The target, a ThiS family protein from Bacteria (the sequence may be one domain of it): MRINLKSNYLLLGSINIDSIDLDVAEITLKELVRIISNRSTTSASLEYLNSDGTKLQPVFEVHVNGRILDLCENGVDTVLRDRDTVDFYLEPPYGG
The starting binder, a minibinder of 81 residues: SSFFRRYQRLLRNAGKLDASDVDEIKQLARELGEEVAKKSPKLRKKASDLLKEIEDADIEEALELLDAIMILFIMFMMYAQ

Structure prediction before any mutation:
Amino acid sequence: MRINLKSNYLLLGSINIDSIDLDVAEITLKELVRIISNRSTTSASLEYLNSDGTKLQPVFEVHVNGRILDLCENGVDTVLRDRDTVDFYLEPPYGG
Amino acid sequence: SSFFRRYQRLLRNAGKLDASDVDEIKQLARELGEEVAKKSPKLRKKASDLLKEIEDADIEEALELLDAIMILFIMFMMYAQ
Repeated sequence: MRINLKSNYLLLGSINIDSIDLDVAEITLKELVRIISNRSTTSASLEYLNSDGTKLQPVFEVHVNGRILDLCENGVDTVLRDRDTVDFYLEPPYGG
Repeated sequence: SSFFRRYQRLLRNAGKLDASDVDEIKQLARELGEEVAKKSPKLRKKASDLLKEIEDADIEEALELLDAIMILFIMFMMYAQ
């Protein structure tokens, strides 16, 4: 499957990343962020999930196909399919 | 906001960054990390650990460290509210 990625920060620290290819037909958002975290090349992995893995950390806002995750009934268990778009935003206090 | 604006300028040029840009990336990461370490007892250890890795980082590693440190900075600002 292919997931389209957008961000307002350097996702994976890579230049020009705008998609990720996965050898599965579907995954959850939780599984996607775990894959992204595991591809870090430094000891500083990005922790997207809270300690029990049930929610995103508050610094992140995520949209799935343009819909804010807070409006998705399954939260981080939202199922992603081929060519879905996931937008990742850092939430600075003044949007700046 | 000047930190986030500088960070956004680097993002807009991310496709054009090379080894000559690594000093600018490291400088921003140091400034952010030192601010967090100075002002946030809660995040100080994590910021300090990230700052130790920046010294010998290549451009890819420096970008990832900058991301991690920017996230700590935003967390610090959120906790300060």

ThiS proteins are small sulfur carriers in the pathway that makes thiamin. What does this one offer a binder? Three patches matter. One is a loop around the target's N8, Y9 and L10, with G13 and I15 close by. Another is the polar run S40 to S43, leading to A44 and L46. The third is a greasy strip, V59, F60 and L90, running into the tail P92, P93, Y94, G95 and G96.

The starting binder covers these mostly with its first and fourth helices. Its F4 sits on P92, its L11 and D67 on Y9 and L10, its E64 by T41 and T42, and its I74, M75 and M78 around V59. Helix 3 adds L50 against A44 and E53 bonded to S43.

Structures and outcomes here are all computed, not measured: each effect is read from how a structure prediction model scores one interface against another. Every design is compared with the running best.

## L11→M and E60→D

How would you characterise the impact of L11→M with E60→D on the bound state? In the starting binder, L11 on helix 1 rests against the target's Y9 and L10. E60, on helix 4, has no steady contact with the target.

Prediction: the bound state is strongly destabilised, and the starting binder remains the running best. The model no longer places this variant with confidence, so there are no new contacts to read. Both substitutions are mild on paper, and the contacts do not explain so large a loss.

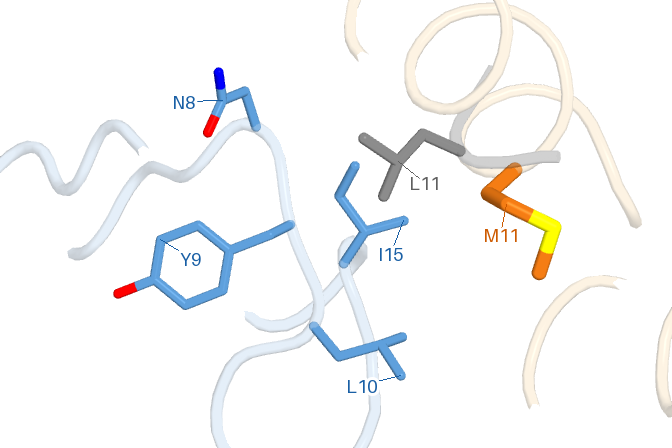
Close-up of L11→M near the target's N8, Y9, L10 and I15, with the old side chain in gray, the new one in orange and the target's residues in blue. Throughout, dashed lines are the polar contacts of just the one model drawn; a bond that most other predictions lack is treated as absent in the text.

## E64→D and L65→A

I'd welcome your opinion on whether E64→D with L65→A pushes the affinity of the binder up or down. E64, on helix 4, packs against G13 and T42 and hydrogen-bonds to T41 and to the backbone of T42. Its neighbour L65 only grazes A44.

Prediction: down, plainly, so the running best is unchanged. Again no reliable placement emerges. Aspartate keeps the charge but is shorter, and alanine is smaller than leucine, so lost reach is a plausible cause; which substitution matters more is open.

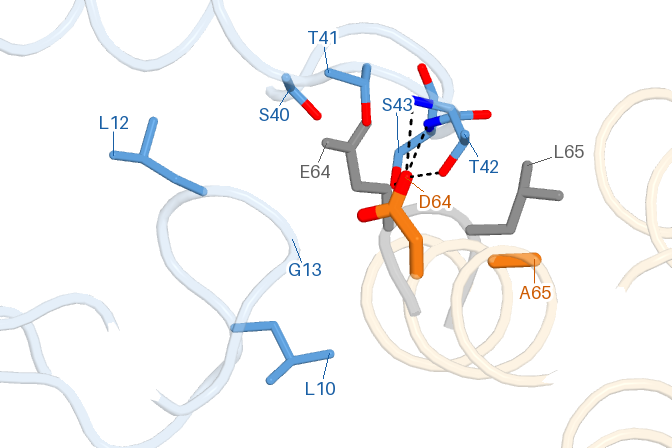
Close-up of E64→D and L65→A beside the target's S40, T41, T42 and S43.

## E53→D and D67→A

Would one anticipate the E53→D, D67→A variant to bind the target less well than the running best? E53, on helix 3, hydrogen-bonds to S43. D67, on helix 4, packs on Y9 and L10 and hydrogen-bonds to the backbone of L10.

Prediction: yes, weaker binding is anticipated, and the running best stands. The binding pose is too uncertain to list contacts. Both new side chains are smaller than the old, which may leave the target's surface less well covered, but the pair cannot be split.

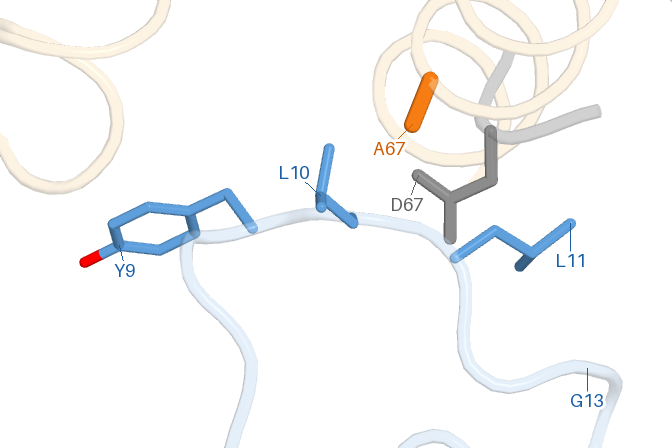
Close-up of D67→A near the target's Y9, L10, L11 and G13.

## L11→R and D67→W

How would you characterise the impact of L11→R with D67→W on the bound state? These two binder residues share the same ground: both pack on Y9 and L10, and D67 also hydrogen-bonds to the backbone of L10.

Prediction: the bound state is strongly destabilised, and the running best is kept. The model settles on no trustworthy arrangement. Arginine puts a charge where a greasy side chain sat, and tryptophan is far bulkier than aspartate; either could upset this patch.

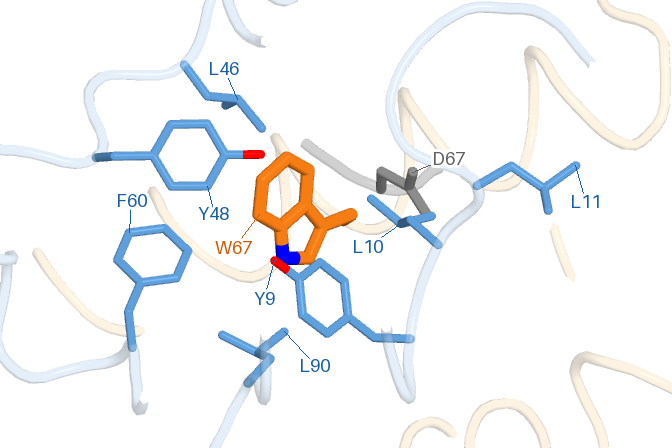
Close-up of D67→W near the target's Y9, L10, L46, F60 and L90.

## E34→D and D67→T

I'd welcome your opinion on whether E34→D with D67→T pushes the affinity of the binder up or down. E34, on helix 2, has no steady contact with the target. D67 has the packing and the backbone hydrogen bond already described.

Prediction: up, by a large margin, and this variant becomes the running best. T67 still packs on Y9 and L10, though the hydrogen bond to L10 is gone. Elsewhere, F4 now reaches L90 and F73 reaches P93. Perhaps an uncharged side chain of modest size suits the greasy L10 better than an acid does. D34 still touches nothing steadily, but its share was not tested alone.

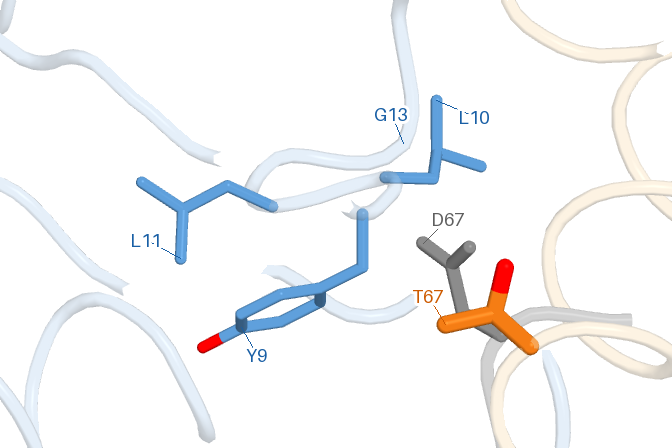
Close-up of D67→T near the target's Y9, L10, L11 and G13.

## Y7→E and L50→Q

Would one anticipate the Y7→E, L50→Q variant to bind the target less well than the running best? Y7, on helix 1, packs on Y9 and hydrogen-bonds to the backbone of L10. L50, on helix 3, packs on A44.

Prediction: yes, much weaker binding is anticipated, and the running best does not move. No dependable pose is found. Glutamate cannot reproduce tyrosine's pairing of aromatic ring and hydroxyl, which may be part of the loss, though L50→Q could contribute.

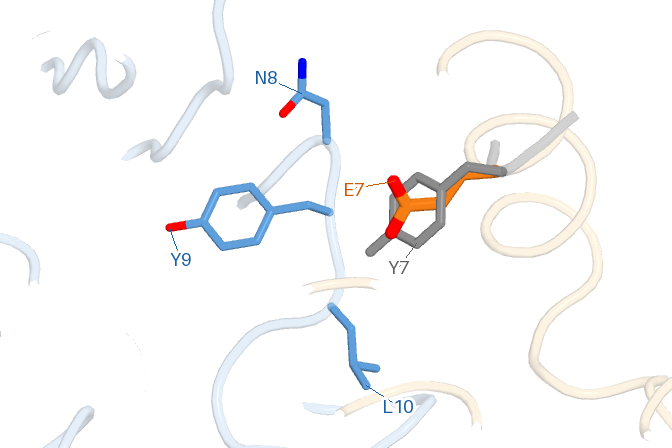
Close-up of Y7→E near the target's N8, Y9 and L10.

## E53→A and E61→L

How would you characterise the impact of E53→A with E61→L on the bound state? E53 hydrogen-bonds to S43, at both the side chain and the backbone of that target residue. E61, on helix 4, packs on T42.

Prediction: the bound state is essentially unaltered, so the running best is retained. A53 has no steady contact, and L61 only brushes T42. E64 also loses hydrogen bonds to S40 and T42, and F73 its packing on P93. The contacts shrink without a matching predicted cost, and they do not say why.

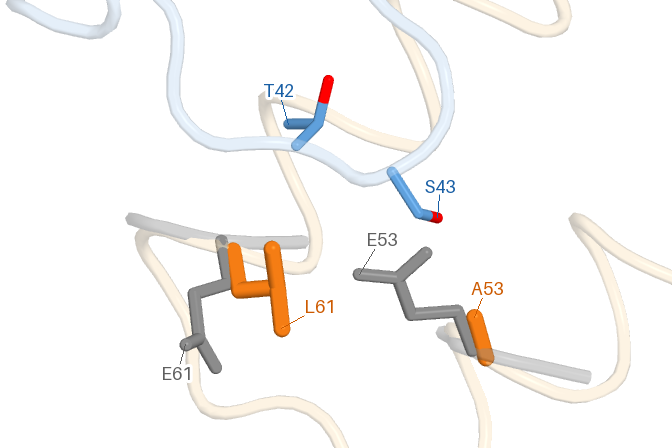
Close-up of E53→A and E61→L near the target's T42 and S43.

## L65→W and F73→L

I'd welcome your opinion on whether L65→W with F73→L pushes the affinity of the binder up or down. Both residues are on helix 4. L65 packs on T42 and A44, and F73 packs on P93.

Prediction: down, plainly, leaving the running best in place. W65 keeps its neighbours and adds S43, while L73 has no steady contact. Losing an aromatic ring beside a proline may be the cost, but that is tentative, since the previous variant lost the same contact without a clear penalty.

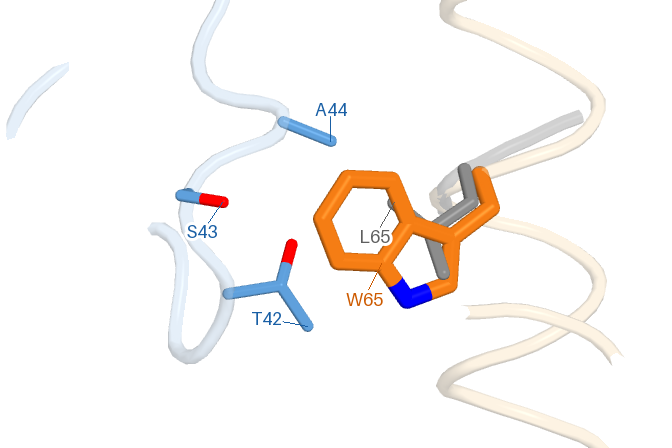
Close-up of L65→W near the target's T42, S43 and A44.

## F4→W and I71→T

Would one anticipate the F4→W, I71→T variant to bind the target less well than the running best? F4, on helix 1, packs on L90 and P92. I71, on helix 4, packs on L46, V59, F60 and L90.

Prediction: no, one would anticipate better binding, and this variant is the new running best. W4 touches N8 and P93 as well as L90 and P92, whereas T71 only skims its four old partners. The larger aromatic surface of tryptophan may outweigh what threonine gives up, though the two were not separated.

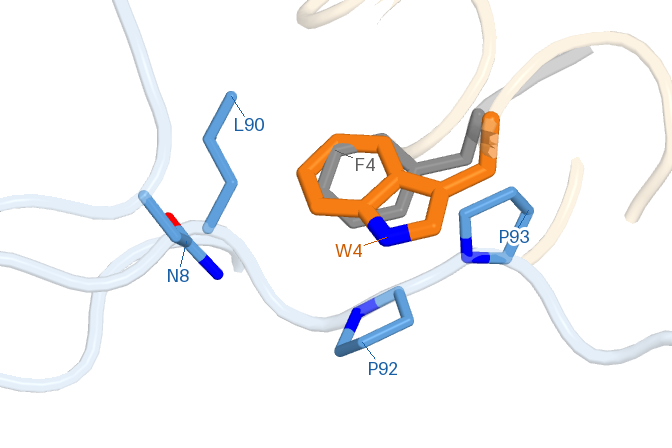
Close-up of F4→W near the target's N8, L90, P92 and P93.

## I59→A and A68→V

How would you characterise the impact of I59→A with A68→V on the bound state? I59 has no steady contact with the target. A68 packs on A44. Both are on helix 4.

Prediction: the bound state is about as stable as before, so the running best is not replaced. V68 keeps A44 and adds L46. Nearby, L63 gains L10, E64 gains a hydrogen bond to the backbone of G13, and T71 packs on L46, but L65 lets go of A44. Valine's extra bulk buys contact without a clear predicted benefit.

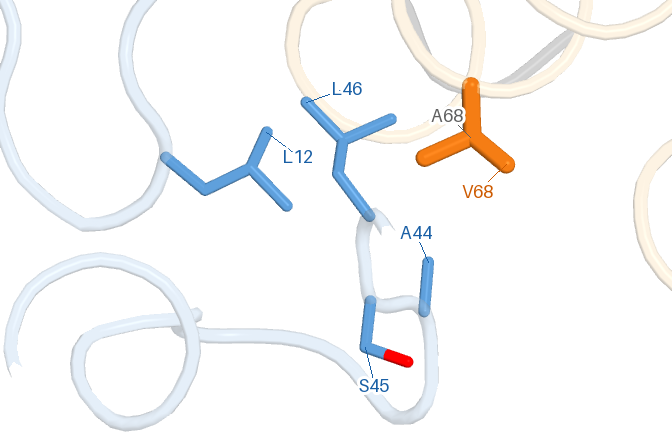
Close-up of A68→V near the target's L12, A44, S45 and L46.

## Y7→F and E64→H

I'd welcome your opinion on whether Y7→F with E64→H pushes the affinity of the binder up or down. Y7 still packs on Y9 and hydrogen-bonds to the backbone of L10. E64 hydrogen-bonds to S40, T41 and T42 and packs on T42.

Prediction: down, by a large margin, and the running best holds. The whole binder shifts on the target, and neither F7 nor H64 has a steady contact. W4 loses P93, Q8 its hydrogen bond to the backbone of N8, and L50 its hold on A44; M70's new packing on Y9 and L10 does not make up for it. Phenylalanine lacks tyrosine's hydroxyl and histidine lacks glutamate's acid group, so lost polar contacts are a fair suspicion.

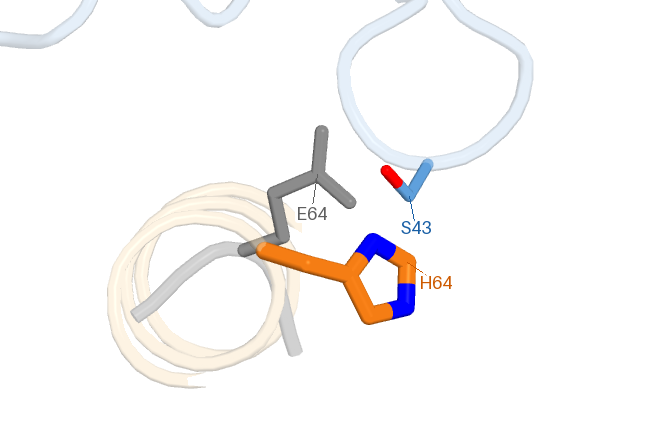
Close-up of E64→H by the target's S43, with the old binder laid onto the new pose.

## L11→Q and A14→G

Would one anticipate the L11→Q, A14→G variant to bind the target less well than the running best? L11 packs on Y9 and L10. A14, in a loop, packs on I15.

Prediction: no, comparable binding is anticipated, and the running best carries on. Q11 still packs on Y9 and L10 and adds N8, while G14 barely meets L10. L63 picks up L10, but T67 loses Y9 and L10, and E53 loses a hydrogen bond. Glutamine is polar but uncharged and similar in length to leucine, which may be why it is tolerated.

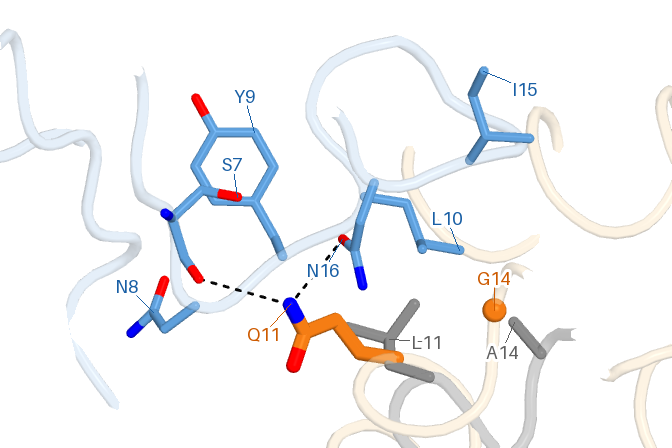
Close-up of L11→Q and A14→G near the target's N8, Y9, L10 and I15.

## L11→W and M75→W

How would you characterise the impact of L11→W with M75→W on the bound state? L11 packs on Y9 and L10, and M75, on helix 4, packs on V59.

Prediction: the bound state is strongly destabilised, and the running best survives. The model cannot place the pair convincingly. Two large rings replace two slimmer side chains, so crowding is a reasonable guess, with no way to tell which ring is to blame.

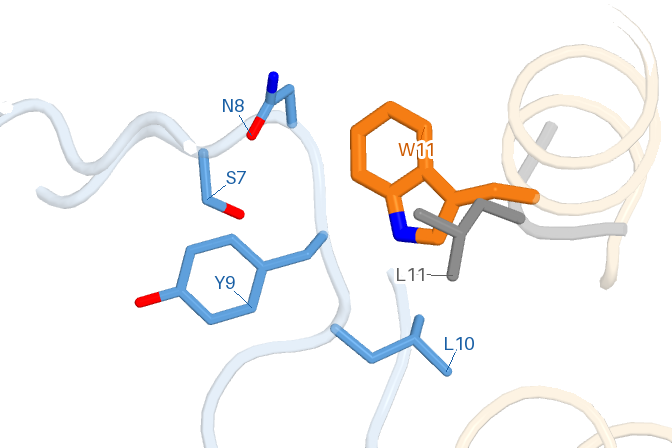
Close-up of L11→W near the target's S7, N8, Y9 and L10.

## D49→A and M77→Q

I'd welcome your opinion on whether D49→A with M77→Q pushes the affinity of the binder up or down. D49, on helix 3, has no steady contact. M77, near the end of helix 4, only lightly meets P93 and Y94.

Prediction: up, plainly, and this variant takes over as the running best. Q77 packs on P93 and Y94 and hydrogen-bonds to the backbone of Y94, although W4 loses L90. Glutamine's polar amide can make a bond that methionine cannot, a likely part of the gain; A49 still touches nothing steadily.

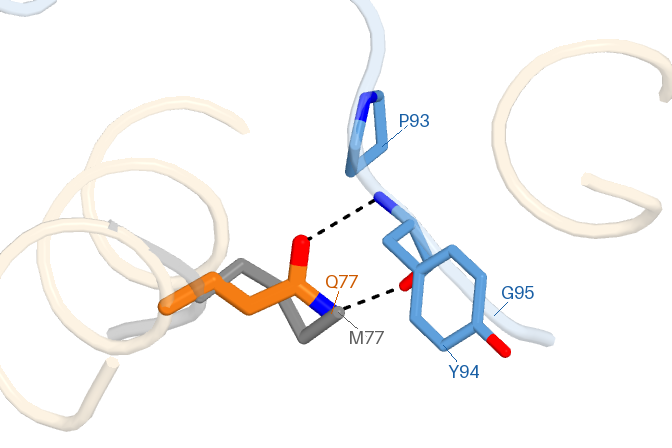
Close-up of M77→Q near the target's P93, Y94 and G95.

## F3→Y and E61→K

Would one anticipate the F3→Y, E61→K variant to bind the target less well than the running best? F3, on helix 1, packs on G96. E61 packs on T42.

Prediction: no, better binding is anticipated, and this becomes the running best. Y3 packs on both G95 and G96, and its backbone hydrogen-bonds to the backbone of G95. K61 scarcely meets T42, and L50 loses A44. The firmer hold on the tail may explain the gain, but the new bond is not made by tyrosine's hydroxyl.

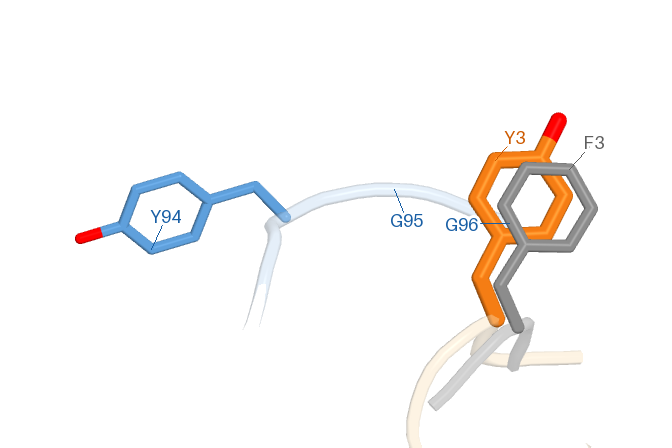
Close-up of F3→Y near the target's Y94, G95 and G96.

## I74→F and M78→Y

How would you characterise the impact of I74→F with M78→Y on the bound state? On helix 4, I74 packs on V59, L90, E91 and P93, and M78 packs on P58 and V59.

Prediction: the bound state is destabilised, and the running best keeps its place. F74 adds P92 to its partners, but Y78 keeps only P58. Y3 loses its contacts with G95 and G96. The bulkier rings may disturb a fit that the slimmer side chains allowed.

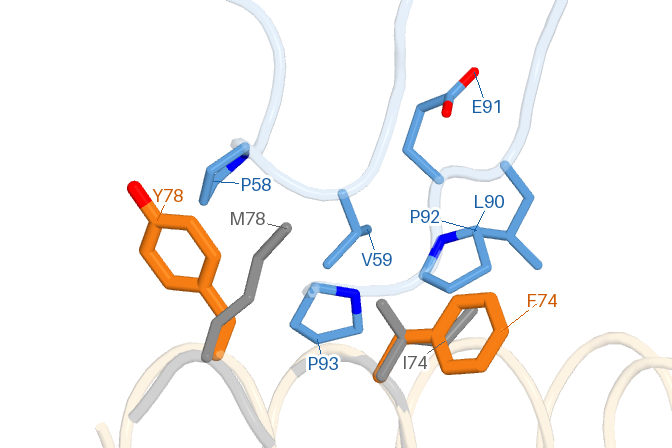
Close-up of I74→F and M78→Y near the target's P58, V59, L90, E91, P92 and P93.

## What this target wants from a binder

The overall best is the variant that brought in F3→Y and E61→K, on top of the earlier gains, and it is predicted to bind far better than the start: SSYWRRYQRLLRNAGKLDASDVDEIKQLARELGDEVAKKSPKLRKKASALLKEIEDADIEKALELLTAIMTLFIMFQMYAQ

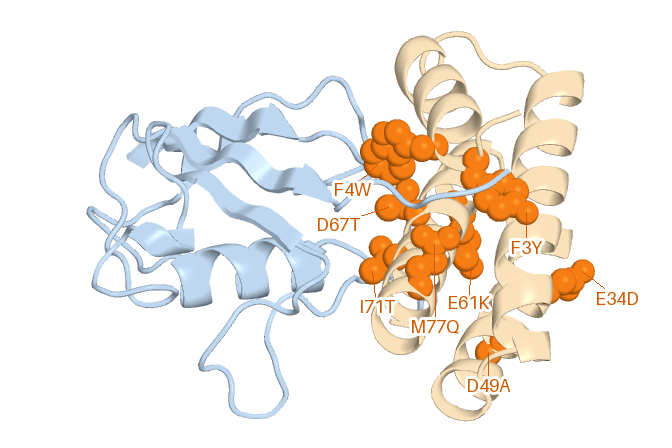
The whole final complex, with the target in pale blue, the binder in pale orange and the side chains that differ from the start as orange spheres.

So what do the predictions favor? At the Y9 and L10 loop, they favor tyrosine at binder position 7, and a modest, uncharged threonine at 67, where aspartate, alanine and tryptophan all sit in designs that score less well. Position 11 suits leucine, and glutamine seems tolerable; methionine, arginine and tryptophan each appear in variants with a large predicted loss, always with a partner change.

Along the tail, they favor broad aromatic contact from W4, a polar Q77 that can bond to the backbone of Y94, and Y3 close to the glycines. I74, M75 and M78 are best left slim and greasy around V59, since larger rings there come with predicted losses.

By the polar run, glutamate at 64 looks worth keeping, as aspartate and histidine both appear in variants predicted to bind less well. Position 61 is forgiving: leucine and lysine both nearly lose T42 at no visible predicted cost. Position 53 is less clear, for alanine passes and aspartate does not, each in company.

What should one avoid? Chiefly, charge or great bulk against Y9 and L10, and trading away Y7 or E64. Nearly every lesson rests on paired substitutions, so each is a lead to test singly, not a settled rule.